Side-chain substitutions in a minibinder against a Cannabaceae tyrosine-protein kinase

The target is a tyrosine-protein kinase from Cannabaceae, possibly a single domain of the full protein.

Target sequence: MRLKVAKETANAITYLHTAFARPIIHRGIAPSNIFIDKDSIPKLCNFDQAITIPEGETHVEVDRVTGTYSYLEHAYALSGIVTEHTDIYSFGVVLLFLISGKRPSCSIIHDDEQQKEGGINEEKEVQLQAFLKLAWSCLKENGEDRPLMIDVAKELVKIERSSR

Starting minibinder sequence: MKFSFEDLKNLEGVTAEDVIELMEEARRKNEESDSPSVSEEEYQLLIIQTPGIGISVTDDGPVLTLPDGSRARKDENGRFVEV

In silico complex, binder last:
Amino acid sequence: MRLKVAKETANAITYLHTAFARPIIHRGIAPSNIFIDKDSIPKLCNFDQAITIPEGETHVEVDRVTGTYSYLEHAYALSGIVTEHTDIYSFGVVLLFLISGKRPSCSIIHDDEQQKEGGINEEKEVQLQAFLKLAWSCLKENGEDRPLMIDVAKELVKIERSSR
Amino acid sequence: MKFSFEDLKNLEGVTAEDVIELMEEARRKNEESDSPSVSEEEYQLLIIQTPGIGISVTDDGPVLTLPDGSRARKDENGRFVEV
């Protein structure tokens, strides 16, 4: 279920970034803005802070930084610079949240035994490590080193299919 | 010009009732014409300006959940249809 939620949330963000004439950046990617219905289908909500990157530009500078502090890309939080990378970073934090239900920490990566729901077998350990590696790639300090959302979504499909 | 400044100002503070009225107007236009009922700019503005709107992307493509709980999508002709 968590992998499905991650995949379909990534699809929604990819839709905002790619399906329109210019990328729409949500700026508030966080669990509080992702609602899961009875069929386990995530809805991305709360677009009142969303911003469109203008024609011919790669970023927008804003005067006021909004969003949930622990989910904010550092460049955005410090400088008000909004790019596609802004949402990718926040999604990386969401991936860590989906694993643990806690705020992001290195302890998830270092102590995989903290998540004791039914234990971890070999197949689930492989998926977990791939999932964590993906989350880490979204959280790289330089936005240019992060994957695009479409690549994140494709990797989640690949991880889901690797359940051997 | 993809968006007019006045369109953004006019849609500020959009309510659930306003969205329902827009959807009813779009349905009427679909019955009267084969033209797209919602432009790309109007669709983008609806997403950004409508409090309580949600976006889901499933195997069948993107679906909006409107403030009243009803669901809608754009079809292959650009028409805004209830799902």
């Amino acid at each position: 279920m968590r992998l499905k939620v991650a995949k379909e949330t990534a699809n929604a963000i990819t839709y905002l970034h790619t399906a329109f004439a210019r990328p729409i950046i949500h700026r508030g990617i966080a669990p509080s803005n992702i609602f899961i219905d009875k069929d386990s289908i995530p809805k991305l909500c709360n677009f009142d802070q969303a911003i469109t990157i203008p024609e011919g530009e790669t970023h927008v500078e804003v005067d006021r930084v909004t969003g949930t502090y622990s989910y904010l890309e550092h460049a955005y939080a410090l400088s008000g610079i909004v790019t596609e990378h802004t949402d990718i970073y926040s999604f990386g934090v969401v991936l860590l949240f989906l694993i643990s239900g806690k705020r992001p920490s290195c302890s998830i990566i270092h102590d995989d035994e903290q998540q004791k729901e039914g234990g971890i077998n070999e197949e689930k350990e492989v998926q977990l490590q791939a999932f964590l590696k993906l989350a880490w790639s979204c959280l790289k300090e330089n936005g240019e080193d992060r994957p695009l959302m479409i690549d994140v979504a494709k990797e989640l499909v690949k991880i889901e299919r690797s359940s051997r | 010009m993809k968006f007019s400044f006045e369109d953004l100002k006019n849609l500020e503070g959009v309510t659930a009732e306003d969205v329902i009225e827009l959807m009813e107007e779009a349905r009427r236009k679909n019955e009267e014409s084969d033209s797209p009922s919602v432009s790309e700019e109007e669709y983008q503005l609806l997403i950004i300006q409508t409090p309580g709107i949600g976006i889901s992307v499933t195997d069948d493509g993107p679906v909006l959940t409107l403030p009243d709980g009803s669901r809608a999508r754009k079809d292959e002709n650009g028409r805004f249809v209830e799902v």

All structures and outcomes described here are computed predictions rather than experimental measurements.

The first variant combines I48A and I53P, and predicted binding is reduced. In the starting binder, Ile48 of helix 3 grazes the target's Phe47, Asp48 and Thr52, while Ile53, in the following loop, rests against target Phe47. The variant cannot be placed reliably on the target. Both substitutions remove hydrophobic surface and proline also constrains the backbone, but their effects cannot be separated here.

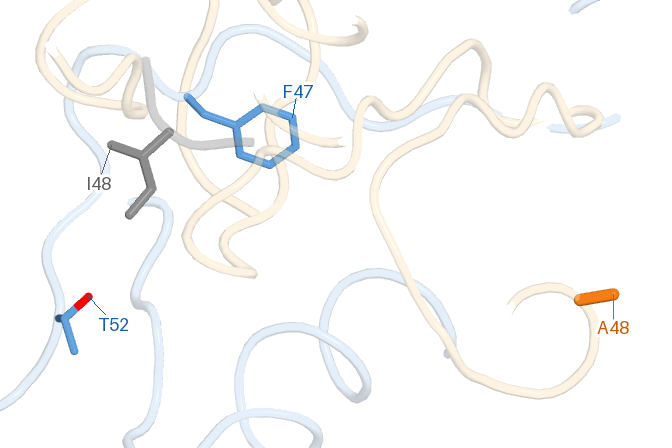
I48A near target Phe47 and Thr52, with the variant laid onto the earlier pose, the old side chain gray, the new one orange and target residues blue. Throughout, dashed lines are the polar contacts of just the one model drawn; only those that persist from model to model count as bonds in the text.

With E40R and I53L, predicted binding is essentially unchanged. Binder Glu40 only brushes target Phe20, whereas Arg40 lies against target Ala21. Leu53 is looser than isoleucine against target Phe47, skimming the stretch from Leu44 to Phe47. Helix 3 gains contacts with the target's Ala21, Arg22 and Ala50 but loses some with Phe20 and Ile24, so the changes may cancel. The starting sequence remains the working design.

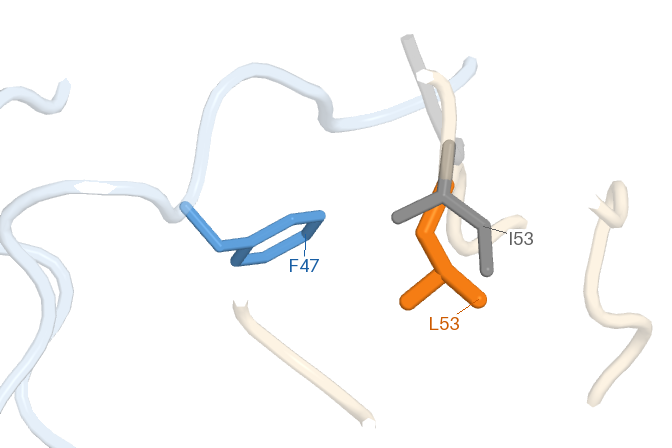
I53L beside target Phe47.

I53P alone is predicted to be deleterious. The contact of binder Ile53 with target Phe47 gives way to an uncertain binding mode, perhaps because proline restricts the loop leading into strand 1. This substitution could account for the first result without any contribution from I48A.

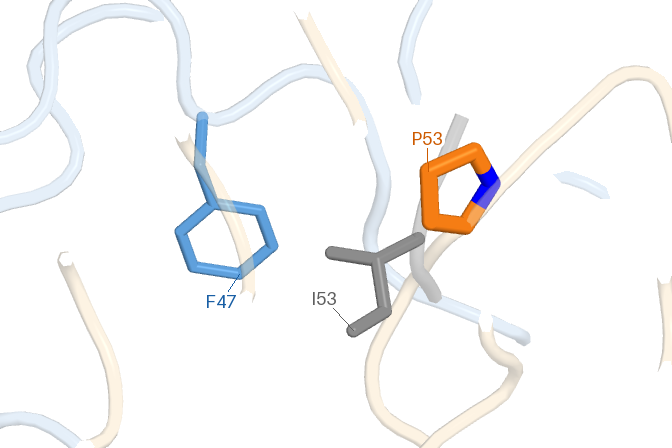
I53P beside target Phe47.

Predicted affinity decreases when I53Y is paired with V57Y. Binder Ile53 originally meets target Phe47, and Val57, in strand 1, sits against Asn11, Ala12 and Tyr15 of a target helix. No dependable complex emerges with the tyrosines. Crowding is plausible, although either substitution could be responsible.

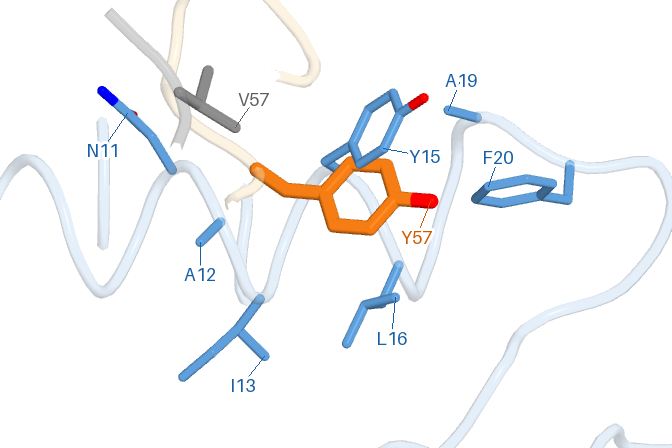
V57Y laid onto the earlier pose, with target residues including Asn11, Ala12 and Tyr15.

For P36E, S56A and V83Q together, the predicted effect is negative, and the binder's placement becomes uncertain. Its loop residues Pro36 and Val83 have no persistent target contacts, but Ser56 in strand 1 hydrogen-bonds to the backbone of target Pro42. Alanine lacks a hydroxyl for that bond, though the other substitutions might also contribute by altering the fold.

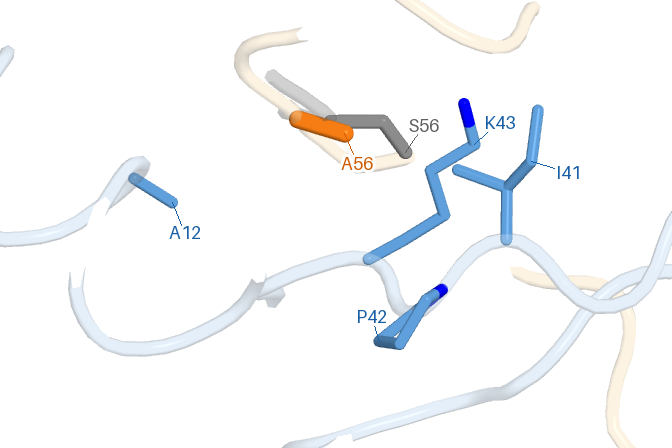
S56A near target Ala12, Ile41, Pro42 and Lys43.

The single substitution I48R reduces predicted binding. Binder Ile48 makes only glancing contacts around target Phe47, yet arginine leaves the complex poorly defined. A long, charged side chain may be hard to accommodate beside this aromatic surface.

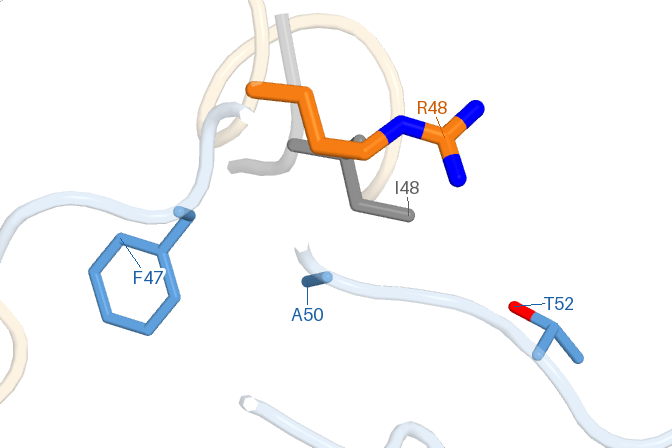
I48R near target Phe47, Ala50 and Thr52.

With Q44E, predicted affinity increases. Binder Gln44, in helix 3, contacts the target's Phe20 and Ile24 and hydrogen-bonds to Thr52; glutamate retains only the Phe20 contact. Elsewhere on the binder helix, Tyr43 and Ile47 leave target Phe20, while Leu45 reaches target Ile24 and Ile48 settles against target Phe20 and Phe47. The benefit may therefore come from reseating the helix rather than from a direct interaction of the new charge. This variant becomes the working design.

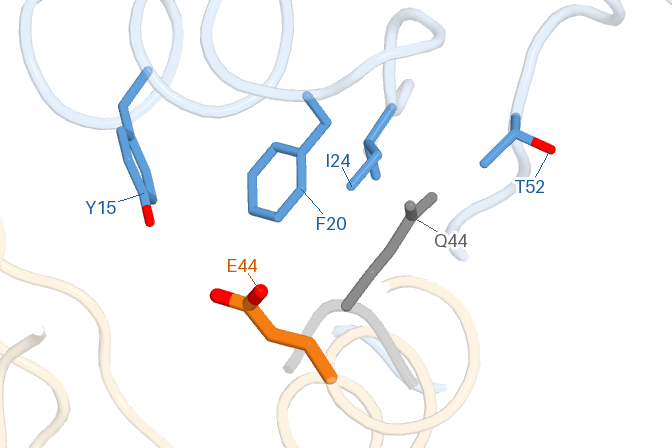
Q44E among target Tyr15, Phe20, Ile24 and Thr52.

Q49N is predicted to be strongly deleterious. In the working design, Gln49 of helix 3 lies against target Phe47 and hydrogen-bonds to the backbone of both that residue and target Ala50. With asparagine, no reliable binding mode is found. The amide is preserved but the side chain is one methylene shorter, suggesting that reach matters.

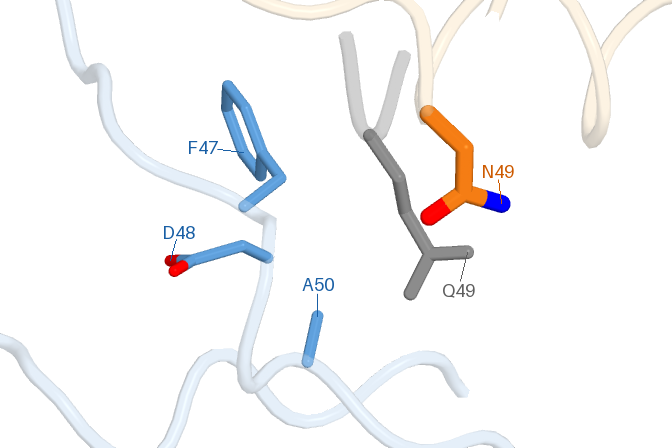
Q49N near target Phe47, Asp48 and Ala50.

Combining Q49R with P62E also lowers predicted affinity sharply, leaving the binder without a well-defined position. Arginine replaces the amide that engages the target backbone, and glutamate puts a charge where Pro62 of strand 2 meets the ring of target Tyr15. Either could disrupt the interface.

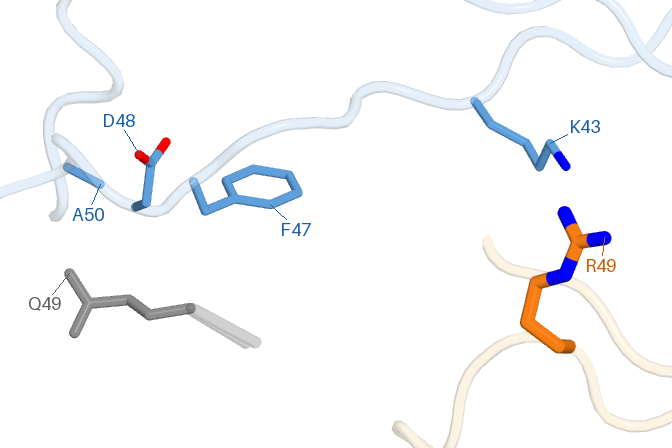
Q49R laid onto the earlier pose, near target Lys43, Phe47, Asp48 and Ala50.

For Q49L, the predicted effect is negative. Binder Leu49 touches target Ala50 but cannot form glutamine's side-chain hydrogen bonds. Binder Leu45 gains target Phe20, while binder Ile48 loses target Phe47. Taken with the asparagine result, this suggests that position 49 needs both the length and the polar tip of glutamine.

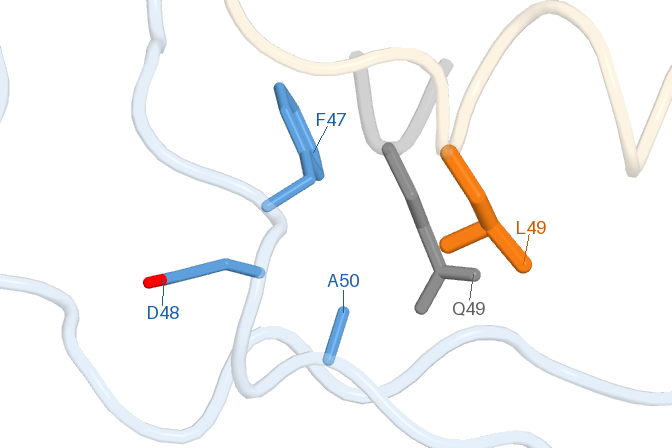
Q49L near target Phe47, Asp48 and Ala50.

The next variant carries E41A, G54A and S56W, and predicted binding is improved. In binder strand 1, Trp56 covers the target's Ile41 and Lys43, where serine in the working design meets only Lys43. The broad indole plausibly suits these aliphatic surfaces. Binder Ala54 adds a faint contact with target Phe47 to those glycine makes along target Lys43 to Cys45.

In helix 3, Ala41 rests against target Arg22 and gives up the hydrogen bond from Glu41 to the backbone of target Ala21, which binder Glu44 now supplies. The binder's Glu40 and Leu45 gain contacts with the target's Ala21 and Ala50, respectively. Packing is lost between binder Leu45 and target Ile24, binder Gln49 and target Phe47, and binder Val57 and target Tyr15. No substitution can be credited individually, and all three enter the working design.

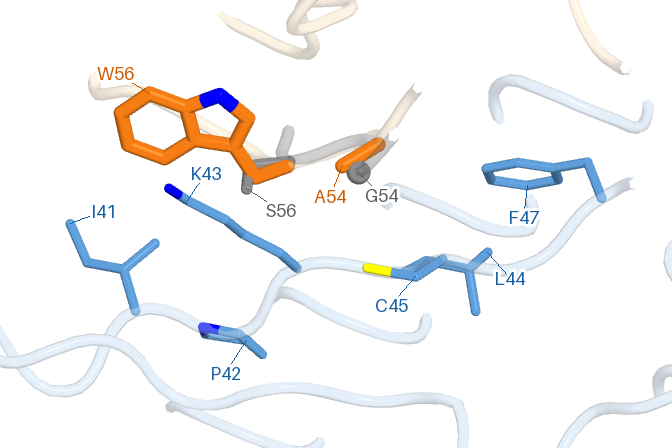
S56W and G54A alongside target Ile41 to Cys45 and Phe47.

Predicted affinity decreases steeply with L45Y. Leu45 of helix 3 nestles against the target's Ala50, Ile51 and Thr52, whereas the tyrosine variant cannot be positioned with confidence. The larger, rigid ring probably fits poorly against this loop.

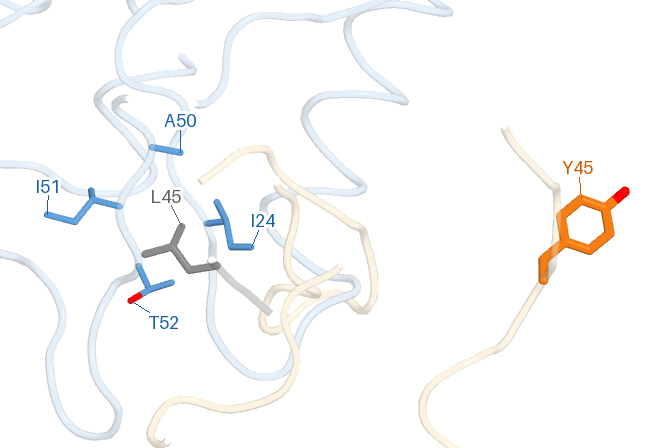
L45Y laid onto the earlier pose, near target Ile24, Ala50, Ile51 and Thr52.

T15S and V81I together are predicted to be beneficial. Neither binder position, 15 in a loop or 81 in strand 4, touches the target consistently before or after substitution, so contacts do not explain the gain. Both are carried into the working design.

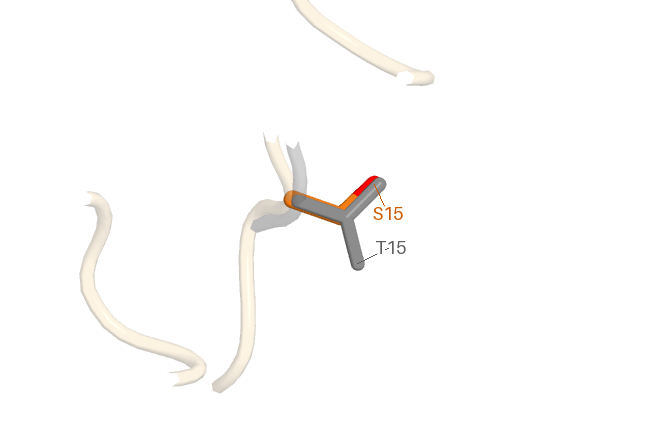
T15S, with no target residue close enough to be drawn.

Introduced alone, I53Y greatly reduces predicted binding. Binder Ile53 still lies against target Phe47 in the working design, and tyrosine leaves no trustworthy complex, suggesting that the site has little room for a ring. This also means that V57Y need not have caused the earlier loss, although the sequence background differs.

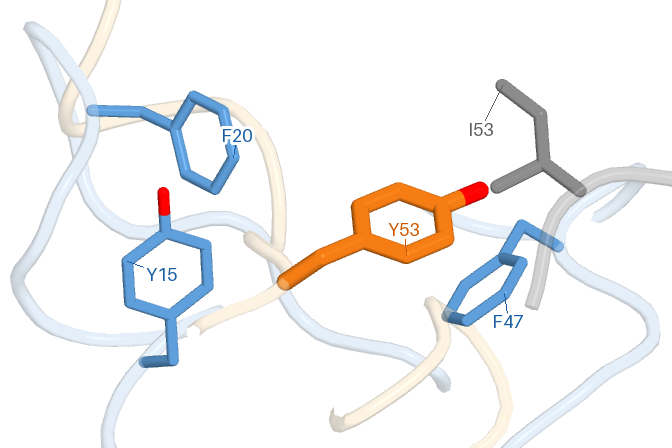
I53Y laid onto the earlier pose, near target Tyr15, Phe20 and Phe47.

The predicted effect of L45F with A54M is strongly negative, and the binding mode is unresolved. Phenylalanine adds bulk where binder Leu45 meets target Ala50 to Thr52, echoing the tyrosine variant. Methionine, however, also lengthens a side chain that skirts the target's Lys43 to Cys45 and Phe47, so crowding could arise at either site.

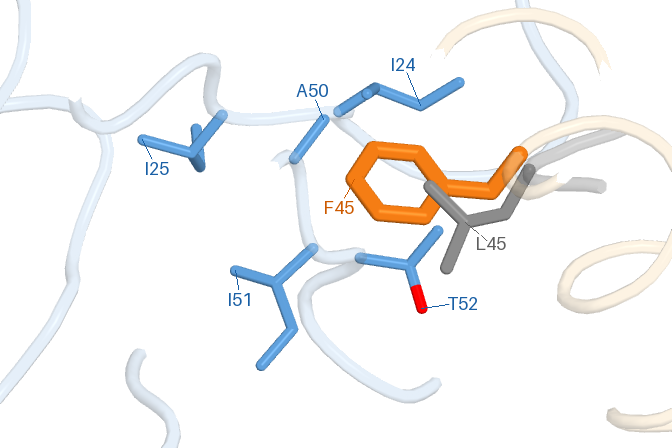
L45F laid onto the earlier pose, near target Ile24, Ile25, Ala50, Ile51 and Thr52.

With E44Q, I48A and I53V, predicted affinity decreases greatly. The binder adopts a different pose, in which Gln44 keeps its contact with target Phe20 but hydrogen-bonds to target Tyr15 instead of the Ala21 backbone. Binder Ala48 loses isoleucine's contacts with the target's Phe20, Ile24 and Phe47, and binder Val53 no longer holds target Phe47. Lost hydrophobic packing is a plausible cause, but it cannot be separated from the reversal of Q44E.

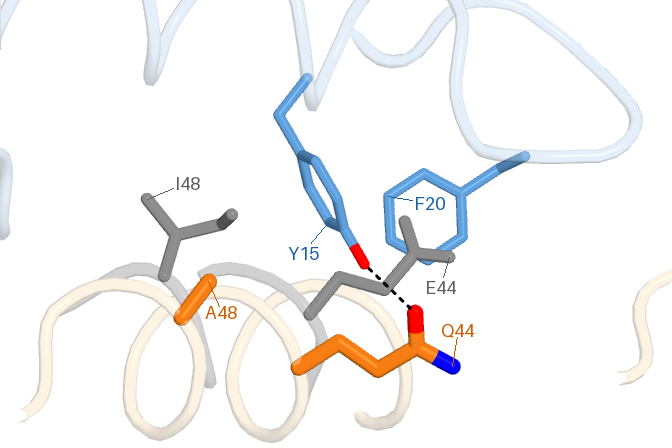
E44Q and I48A near target Tyr15 and Phe20, with the old binder laid onto the new pose.

The best design overall carries T15S, E41A, Q44E, G54A, S56W and V81I. Its predicted binding is greatly improved over the start, and its interface is modelled with confidence.

Final minibinder sequence: MKFSFEDLKNLEGVSAEDVIELMEEARRKNEESDSPSVSEAEYELLIIQTPGIAIWVTDDGPVLTLPDGSRARKDENGRFIEV

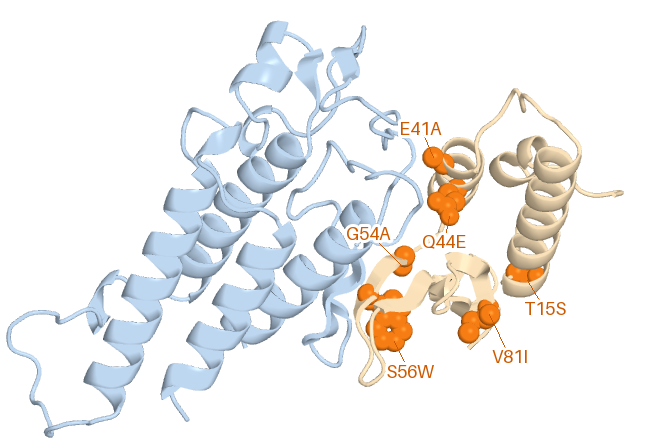
The final complex, with the target pale blue, the binder pale orange and side chains that differ from the start shown as orange spheres.

The predictions favor a binder that covers the target's Phe20, Ile24 and Phe47 with medium-sized aliphatic side chains, supplied by Ile48, Ile53 and Ile55, and places Leu45 against target Ala50 to Thr52. On binder helix 3, they favor glutamate at 44 and glutamine at 49, which hydrogen-bond to the backbone of target Ala21 and Ala50, respectively. Along strand 1, binder Ile55 pairs backbone to backbone with target Leu44, and Trp56 covers target Ile41 and Lys43, although tryptophan is supported only in combination with alanine at binder positions 41 and 54.

Other contacts complete the modelled interface without having been tested in isolation. Binder Val57 meets target Glu8 and Asn11, binder Pro62 and Leu64 meet target Tyr15, and binder Lys74 and Phe80 meet target Phe20, with Lys74 also hydrogen-bonding to target Tyr15 and Ala19. The predictions argue against aromatic rings at binder positions 45 and 53, proline at 53, arginine at 48, and a shorter or nonpolar side chain at 49.